Engineer: The target is an invasion associated locus B family protein.

Target sequence: MRWRGLLGGVMAALVSACLLQPAGAVDFSKSAADFGPEGAWSTQCDVDRMTDGKVCRLMIYRLFDDGKDVGFIALSVIPTGNDYHLFLTTSQGLVESCAIRVDRQPRIETHIATLNMCMFPNFMSGKVVDQFRNGASILVRVGFLRAGKRDIDFPLNGFSRNFEEMQRSLQ

Starting minibinder: PIRRFFDEAYDLLEEGIFEELVERKRARGEEPTEEDIERLEDGFDDVYDSWEELIDYLDPDGGGSRRRRRRRRRRR

Computed backbone of the complex, before any changes:
């Protein structure tokens, strides 16, 4: 809803503004410039000024554009209680099982899924975080409804620094 | 708290992805079509619908559809 109005602005106004200069007045907590570039891990934390509660995000994404379809795929690490969940999300349906693979390690699988989303629980307690810290890349296989199966790599360089930044911010 | 973390992360992802699409299209001498925009809009709507289904599974006592009702008014 909000982004659809923003999208109308992007088609007419926001795109021009974004292309012309760095945003010194941009709210870093709400700006795409603060999110980080495609294909790199980024962490951003905000403080709710009314409650002093903190909200953090740790994410990496790829934009898919093959000329006929556009879409995205993202991995996000979301705090939950004393642990984290890893979410794999796509703008197109996942027709394969929900699985990721770090380097040459065995696949990590989950049954907790909907059409566009897989949730891998126990990110720290299940030691998935250890594979991310020690690995070089994550392989994900997604089934696009029109484009078929695609193998997508996410680099792991930068993950550890961003994860530790998020942990420190939430303490 | 997980709901808020997820919502904040994906709101910013949505904004960033539209900017990235424009940048990539223009690097190829193109502009996003109306169909390209609709595909990404529908994709984010579907992710949020999937999130609402998943959070209901994780926290069945939380039962409300507040985020879903807000998001669904924009579906095509």
């Amino acid at each position: 809803m909000r982004w659809r109005g923003l999208l109308g602005g992007v088609m007419a106004a926001l795109v021009s503004a974004c292309l012309l200069q760095p945003a010194g007045a941009v709210d870093f907590s709400k700006s795409a410039a603060d999110f980080g570039p495609e294909g790199a891990w980024s962490t951003q934390c905000d403080v709710d000024r009314m409650t002093d509660g903190k909200v953090c995000r740790l994410m990496i994404y790829r934009l898919f554009d093959d000329g006929k379809d556009v879409g995205f795929i993202a991995l996000s690490v979301i705090p939950t209680g004393n642990d984290y969940h890893l979410f794999l999300t796509t703008s197109q349906g996942l027709v394969e099982s929900c699985a990721i693979r770090v380097d040459r390690q065995p696949r990590i699988e989950t049954h907790i899924a909907t059409l566009n989303m897989c949730m891998f629980p126990n990110f720290m307690s299940g030691k998935v975080v250890d594979q991310f810290r020690n690995g070089a890349s994550i392989l994900v296989r997604v089934g696009f409804l029109r484009a078929g199966k695609r193998d997508i790599d996410f680099p792991l360089n930068g993950f550890s620094r961003n994860f530790e930044e998020m942990q420190r911010s939430l303490q | 708290p997980i709901r808020r973390f997820f919502d904040e992360a994906y709101d910013l992802l949505e904004e960033g992805i539209f900017e990235e699409l424009v940048e990539r299209k223009r690097a190829r001498g193109e502009e996003p079509t109306e169909e390209d925009i609709e595909r990404l809009e529908d994709g984010f709507d579907d992710v949020y619908d999937s999130w609402e289904e998943l959070i209901d599974y994780l926290d069945p006592d939380g039962g409300g559809s507040r985020r879903r009702r807000r998001r669904r008014r924009r579906r095509r």

Analyst: All structures and binding outcomes here come from computer prediction, and none are measured.

Engineer: The first trial changes the binder's L to F at position 21. What happens?

Analyst: L21, in the first helix, rests against target L63 and V70. Computed binding drops sharply, so the starting design stays. F21 keeps V70 but trades L63 for D65, suggesting that the ring fits this spot less well than leucine.

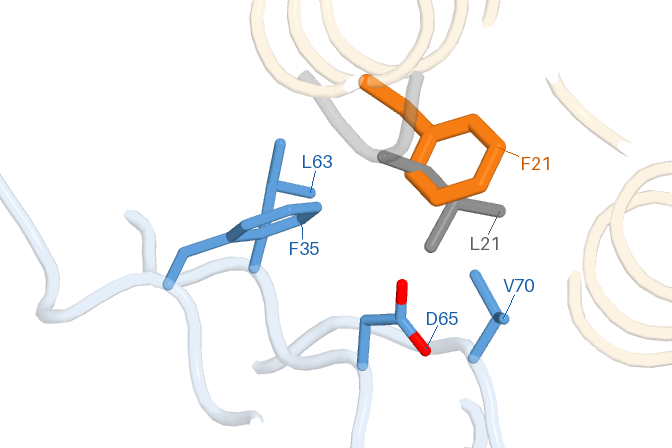
L to F at position 21, with the old side chain gray, the new one orange, and target F35, L63, D65 and V70 blue. The close-ups each come from a single predicted structure, whose polar contacts are dashed; the text goes by what most predictions agree on, which may be fewer bonds.

Engineer: What about L to A at position 12?

Analyst: L12 lies against target R57. The variant is predicted to bind more tightly and becomes the best design so far. A12 still touches R57, and a few contacts elsewhere disappear. A small side chain may leave the arginine more room, though the contacts don't establish that.

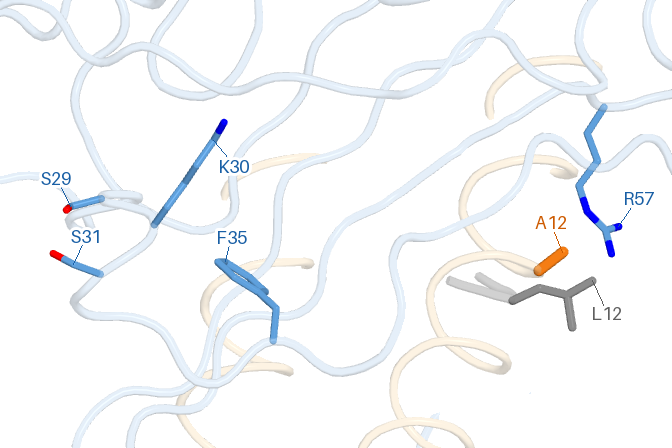
L to A at position 12, with target F35 and R57.

Engineer: With A12 carried forward, how do A to S at position 9, F to I at position 18 and R to Y at position 24 fare?

Analyst: A9 touches target R57 and M59, F18 has no steady partner, and R24 hydrogen-bonds to the target's L63 backbone. Together the mutations are predicted to be highly deleterious. The binder can't be placed reliably, and no single change can be blamed.

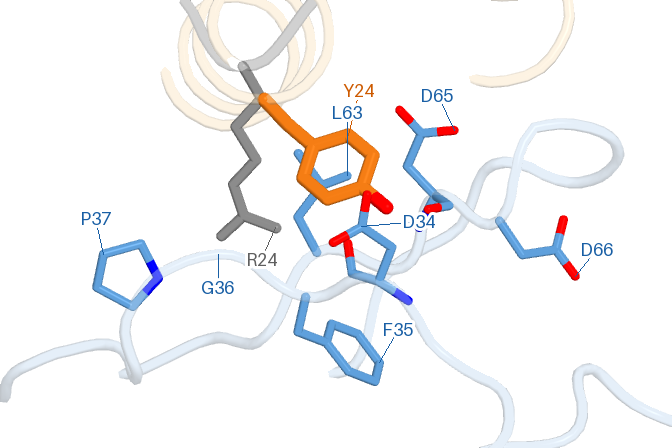
R to Y at position 24, overlaid on the earlier pose, with target F35, L63 and D65.

Engineer: And R to H at position 39, L to V at position 40 and D to E at position 45?

Analyst: These sit in the second helix. R39 forms a salt bridge with target D69 and bonds to the K68 backbone, L40 covers target V70 and G71, and D45 grazes target R2. Computed binding goes down. All three new residues only brush the target, so shorter reach at 39 or 40 may be responsible.

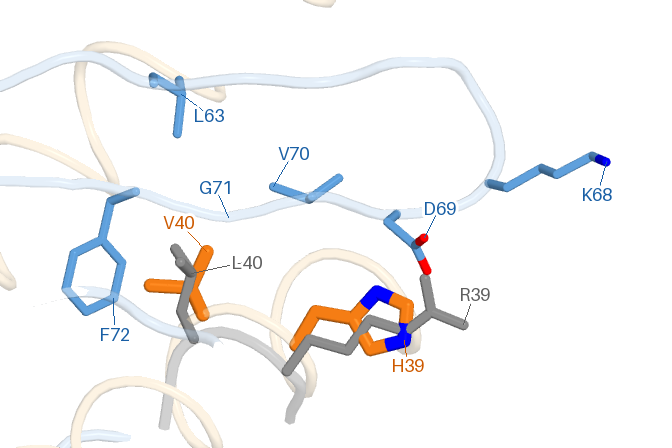
R to H at position 39 and L to V at position 40, with target K68, D69, V70 and G71.

Engineer: What does E to F at position 14 do?

Analyst: E14 makes a salt bridge with target R2. This design is predicted to bind much more weakly. F14 only skims target L7, the binder shifts, and its F5 leaves target P79 and L170. The mutation seems to give up a charge pair without finding a pocket for the ring.

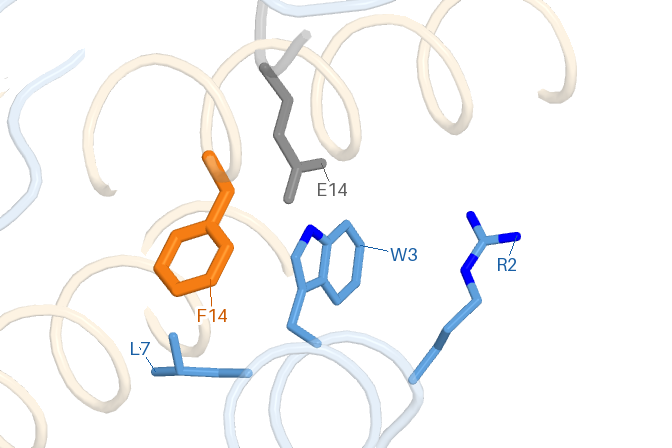
E to F at position 14, with target R2, W3 and L7.

Engineer: How about R to W at position 4, F to Y at position 18 and Y to A at position 48?

Analyst: R4 touches target V55, while F18 and Y48 make no lasting target contact. The set is predicted to be very harmful. W4 still meets V55, but the binder moves and its F5 again loses target P79 and L170. The other two positions might support the binder's own fold, but the effects can't be separated.

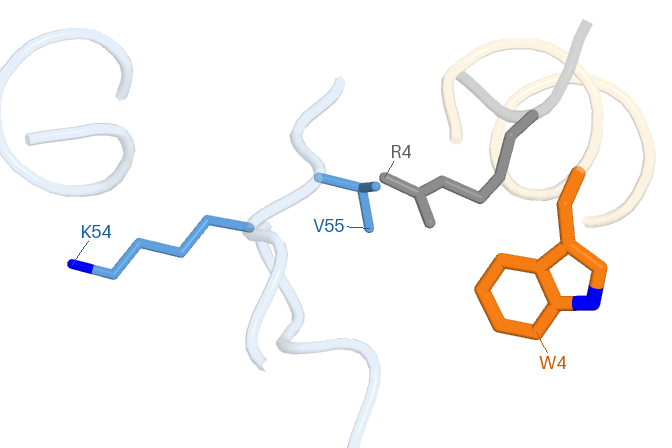
R to W at position 4, with target K54 and V55.

Engineer: What comes of L to R at position 40?

Analyst: L40 sits over target V70 and G71. Computed binding falls steeply, and no dependable arrangement emerges. That nonpolar patch probably accommodates a long, charged side chain poorly.

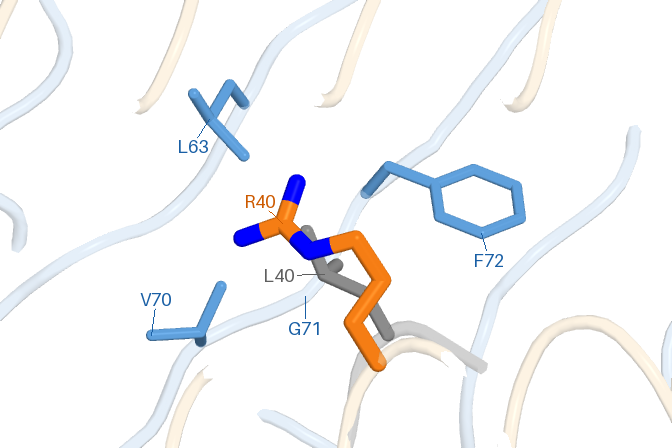
L to R at position 40, overlaid on the earlier pose, with target V70, G71 and F72.

Engineer: Take F to V at position 6, D to Y at position 45 and E to K at position 53.

Analyst: F6 nestles against target F87 and M117, D45 grazes target R2, and E53 touches target T114. The prediction is far weaker binding. In a shifted complex, V6 has no steady contact, Y45 meets target M1, and K53 hardly reaches T114. Losing the aromatic packing at 6 is a plausible cause, though it isn't isolated.

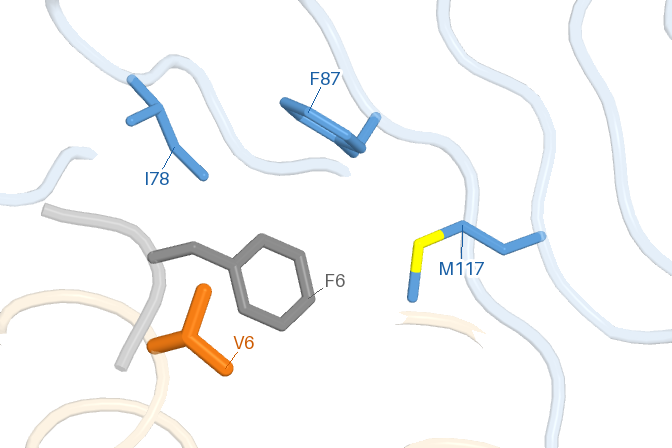
F to V at position 6, with target I78, F87 and M117.

Engineer: What about I to E at position 2, F to Y at position 5 and A to V at position 9?

Analyst: I2 touches target I78, T80 and F87; F5 meets target V55, C56, P79 and L170; and A9 faces target R57 and M59. The combination is predicted to be deleterious. E2 hydrogen-bonds to T80, Y5 bonds to the target's K54 backbone, and V9 reaches I78. However, the binder shifts and its Y10 loses packing against target M59 and S76. The new bonds may not repay the lost packing.

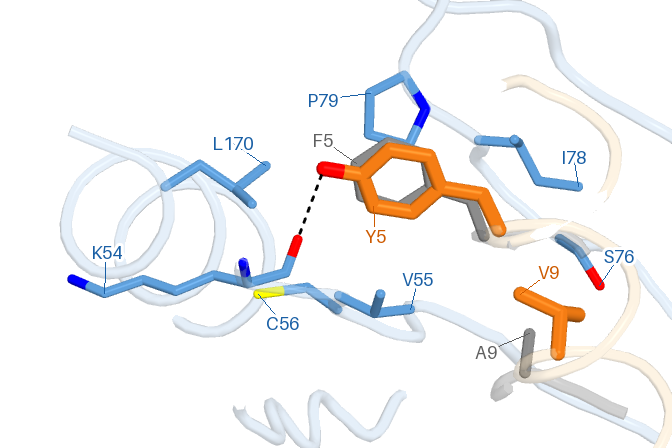
F to Y at position 5 and A to V at position 9, with target K54, V55, I78 and P79.

Engineer: And R to E at position 39, alone?

Analyst: R39 pairs with target D69 and bonds to the K68 backbone. Reversing the charge is predicted to be neutral, and the mutation isn't kept. The binder shifts, with E39 near the like-charged D69 but hydrogen-bonded to the target's V70 backbone. That bond may offset the repulsion, and the salt bridge appears dispensable.

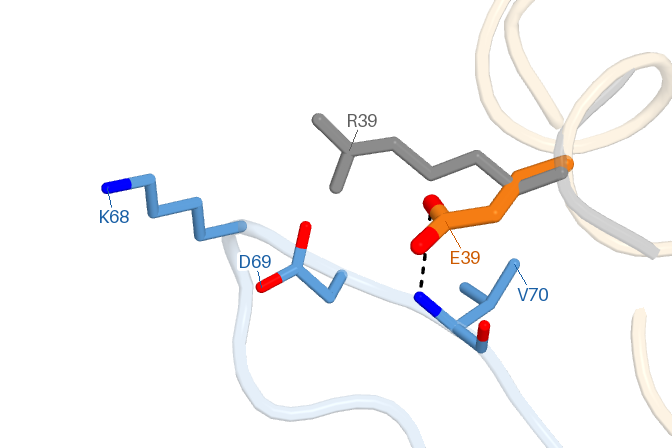
R to E at position 39, with the old binder overlaid on the new pose, beside target K68, D69 and V70.

Engineer: How do D to E at position 36, G to M at position 43 and F to L at position 44 turn out?

Analyst: D36 touches target V70, G43 lies just within reach of target F72 and S91, and F44 leans on F72. Computed binding goes far down. E36 loses its contact, M43 meets S91, and L44 keeps F72. The binder moves, and its Y10 loses a hydrogen bond to target S76. Added bulk at 43 or the missing ring at 44 could alter how the helices sit.

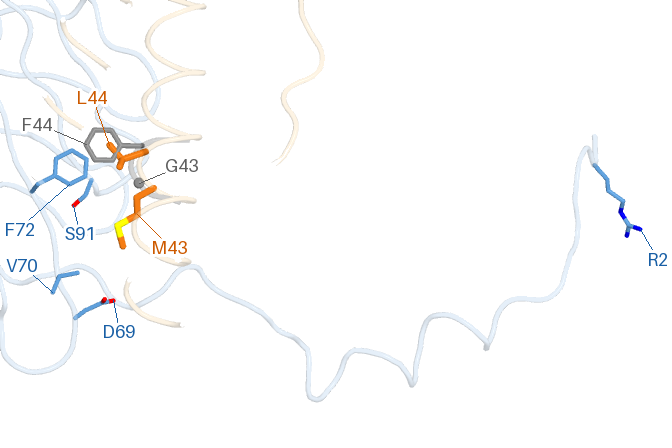
G to M at position 43 and F to L at position 44, with target V70, F72 and S91.

Engineer: What about F to K at position 44?

Analyst: F44 lies against the ring of target F72. Lysine is predicted to be severely harmful, leaving the binder's placement uncertain. A flexible, charged chain is probably a poor substitute in this hydrophobic contact.

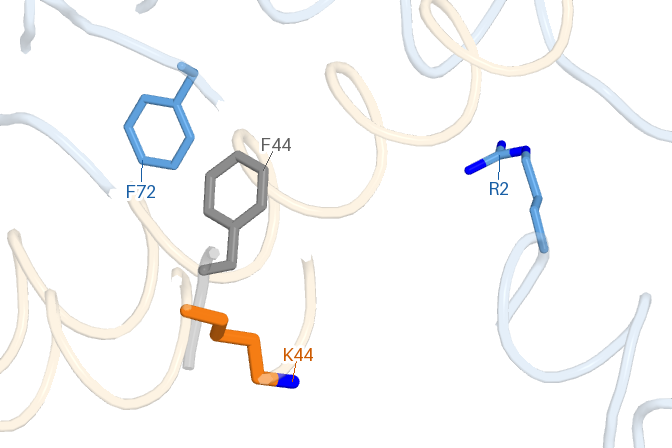
F to K at position 44, with target R2 and F72.

Engineer: Consider L to N at position 13, E to F at position 15 and R to W at position 39.

Analyst: L13 covers target M59 and Y61, E15 has no regular partner, and R39 engages target K68 and D69. The variant is predicted to bind far more weakly. There is no trustworthy complex to inspect. A polar residue on the hydrophobic surface under 13 is one possible cause among the three.

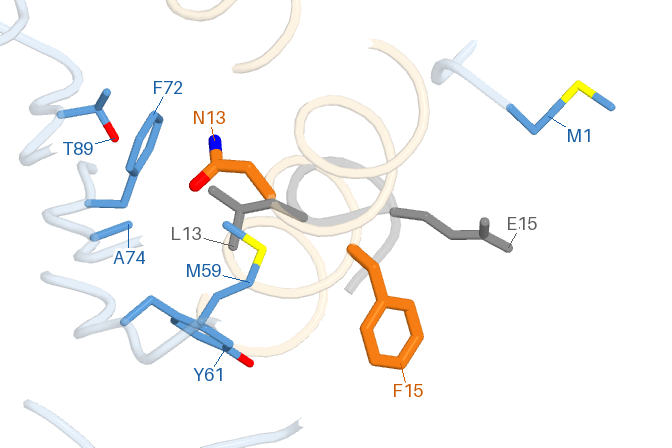
L to N at position 13 and E to F at position 15, overlaid on the earlier pose, with target M59, Y61 and F72.

Engineer: What happens with F to N at position 5, D to Q at position 36 and R to Q at position 39?

Analyst: F5 touches target V55, C56, P79 and L170, D36 meets target V70, and R39 holds target K68 and D69. Computed binding goes up, making this the best design so far. The binder shifts, and all three amides hydrogen-bond to the target: N5 to the P79 backbone, Q36 to the G67 and K68 backbone, and Q39 to D69 and the V70 backbone. Amides both donate and accept hydrogen bonds, which likely suits the backbone around these loops, but the credit belongs to the set.

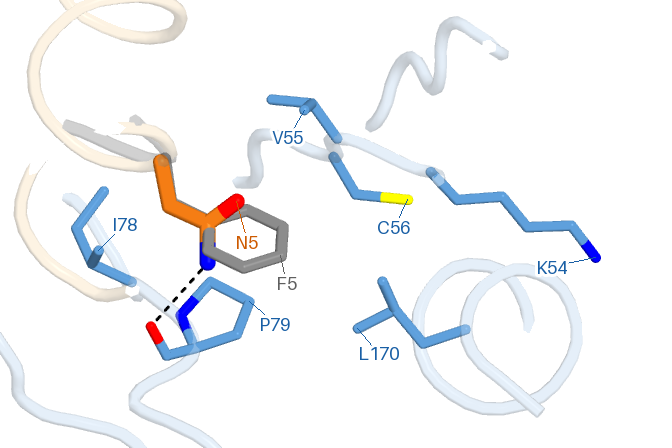
F to N at position 5, with target V55, C56, P79 and L170.

Engineer: Keeping those three, what does G to A at position 43 do?

Analyst: G43 only brushes target F72 and S91. Alanine is predicted to be harmless, with no clear gain, so glycine stays. A43 settles against S91, while contacts elsewhere come and go. There seems to be room for a methyl group.

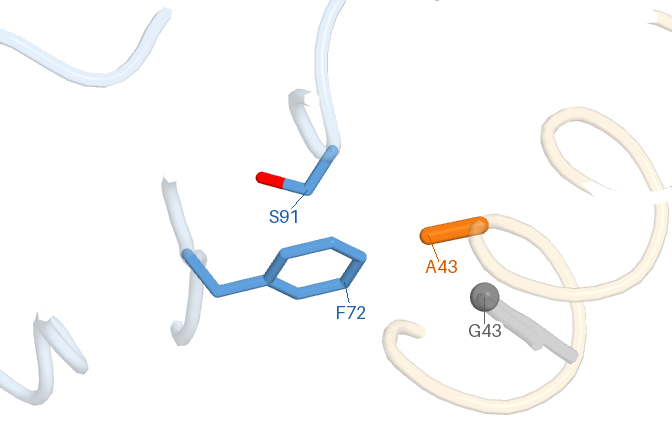
G to A at position 43, with target F72 and S91.

Engineer: And L to Y at position 21, D to E at position 46 and E to A at position 53?

Analyst: L21 touches target L63, D46 skims target N116, and E53 meets target T114. Weaker binding is predicted. Y21 keeps L63, adds target V70 and hydrogen-bonds to target D65, but binder K25 loses its salt bridge to D65. E46 changes little, and A53 loses contact. As with phenylalanine, a ring at 21 may disturb its neighbors, though the other mutations could contribute.

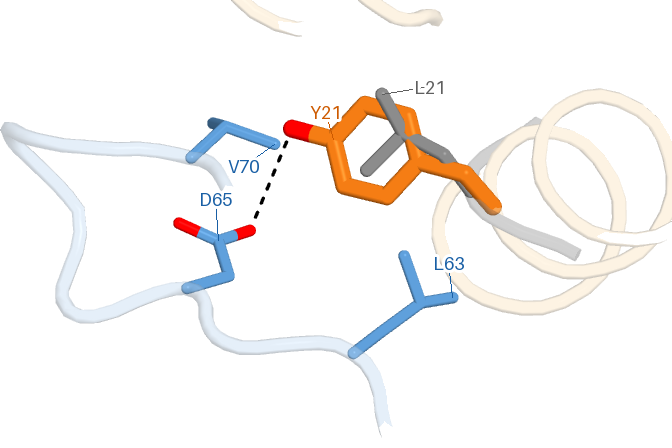
L to Y at position 21, with target L63, D65 and V70.

Engineer: How about G to A at position 16?

Analyst: G16 scarcely reaches target Y61. Computed binding holds about level, and glycine is retained. A16 rests on Y61 and the binder shifts, so the added contact apparently brings little net benefit.

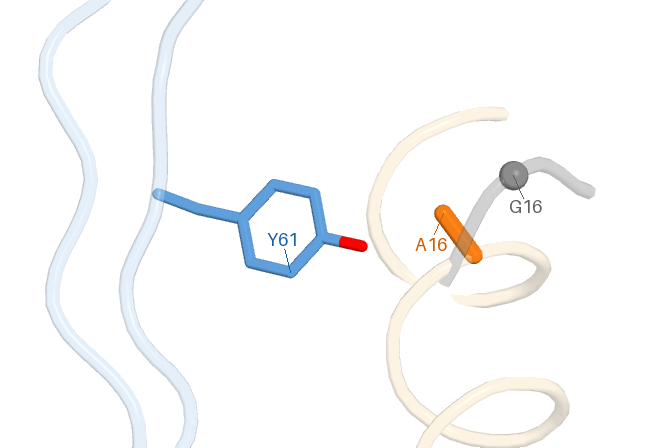
G to A at position 16, with target Y61.

Engineer: What about I to D at position 17, R to L at position 24 and Q to M at position 39?

Analyst: I17 lies against target Y61 and F72, R24 bonds to the target backbone at F35 and L63, and Q39 bonds to target D69 and V70. These mutations are predicted to be strongly deleterious, with no reliable placement of the binder. A charge beside aromatic rings and the removal of hydrogen-bonding groups could both matter.

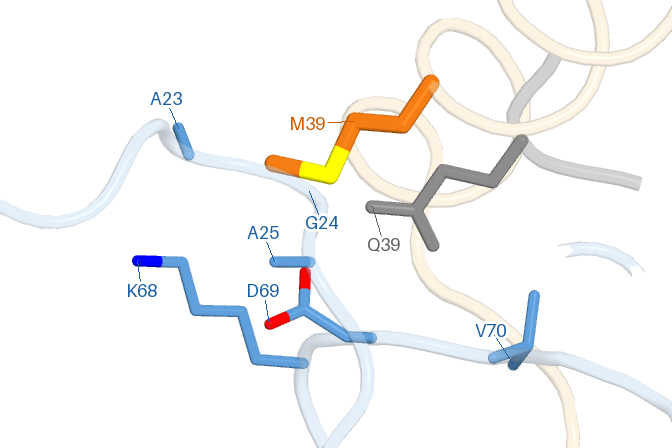
Q to M at position 39, overlaid on the earlier pose, with target K68, D69 and V70.

Engineer: Which design is best overall?

Analyst: The one with F to N at position 5, L to A at position 12, D to Q at position 36 and R to Q at position 39. It is predicted to bind much more tightly than the start, with a confidently modelled interface.

Final sequence: PIRRNFDEAYDALEEGIFEELVERKRARGEEPTEEQIEQLEDGFDDVYDSWEELIDYLDPDGGGSRRRRRRRRRRR

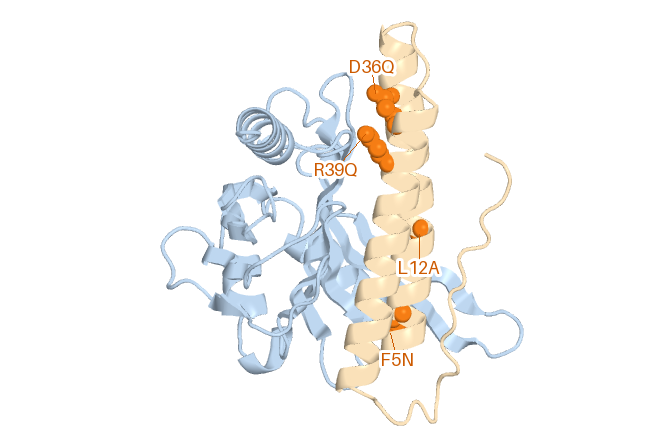
The final complex, with the target pale blue, the binder pale orange, and side chains that differ from the start as orange spheres.

Engineer: So what does this target want from a binder?

Analyst: The predictions favor two helices laying hydrophobic side chains across the target's strands. Single mutations argue against positive charge at binder L40 and F44, which cover target V70 to F72. Binder F6, against target F87 and M117, and binder L13 and I17, around target Y61, also appear to need their nonpolar bulk, though that evidence comes from combined mutations. Binder Y10 bonds to target S76 and T89, and binder W51 covers target F87 and M117, but neither is varied.

Around that core, the predictions favor a small residue at binder position 12 and, as a group, amides at 5, 36 and 39 that reach the target's backbone. They tolerate alanine at 16 or 43. They disfavor aromatic rings in place of binder L21 or E14, and new contacts that come at the expense of established packing.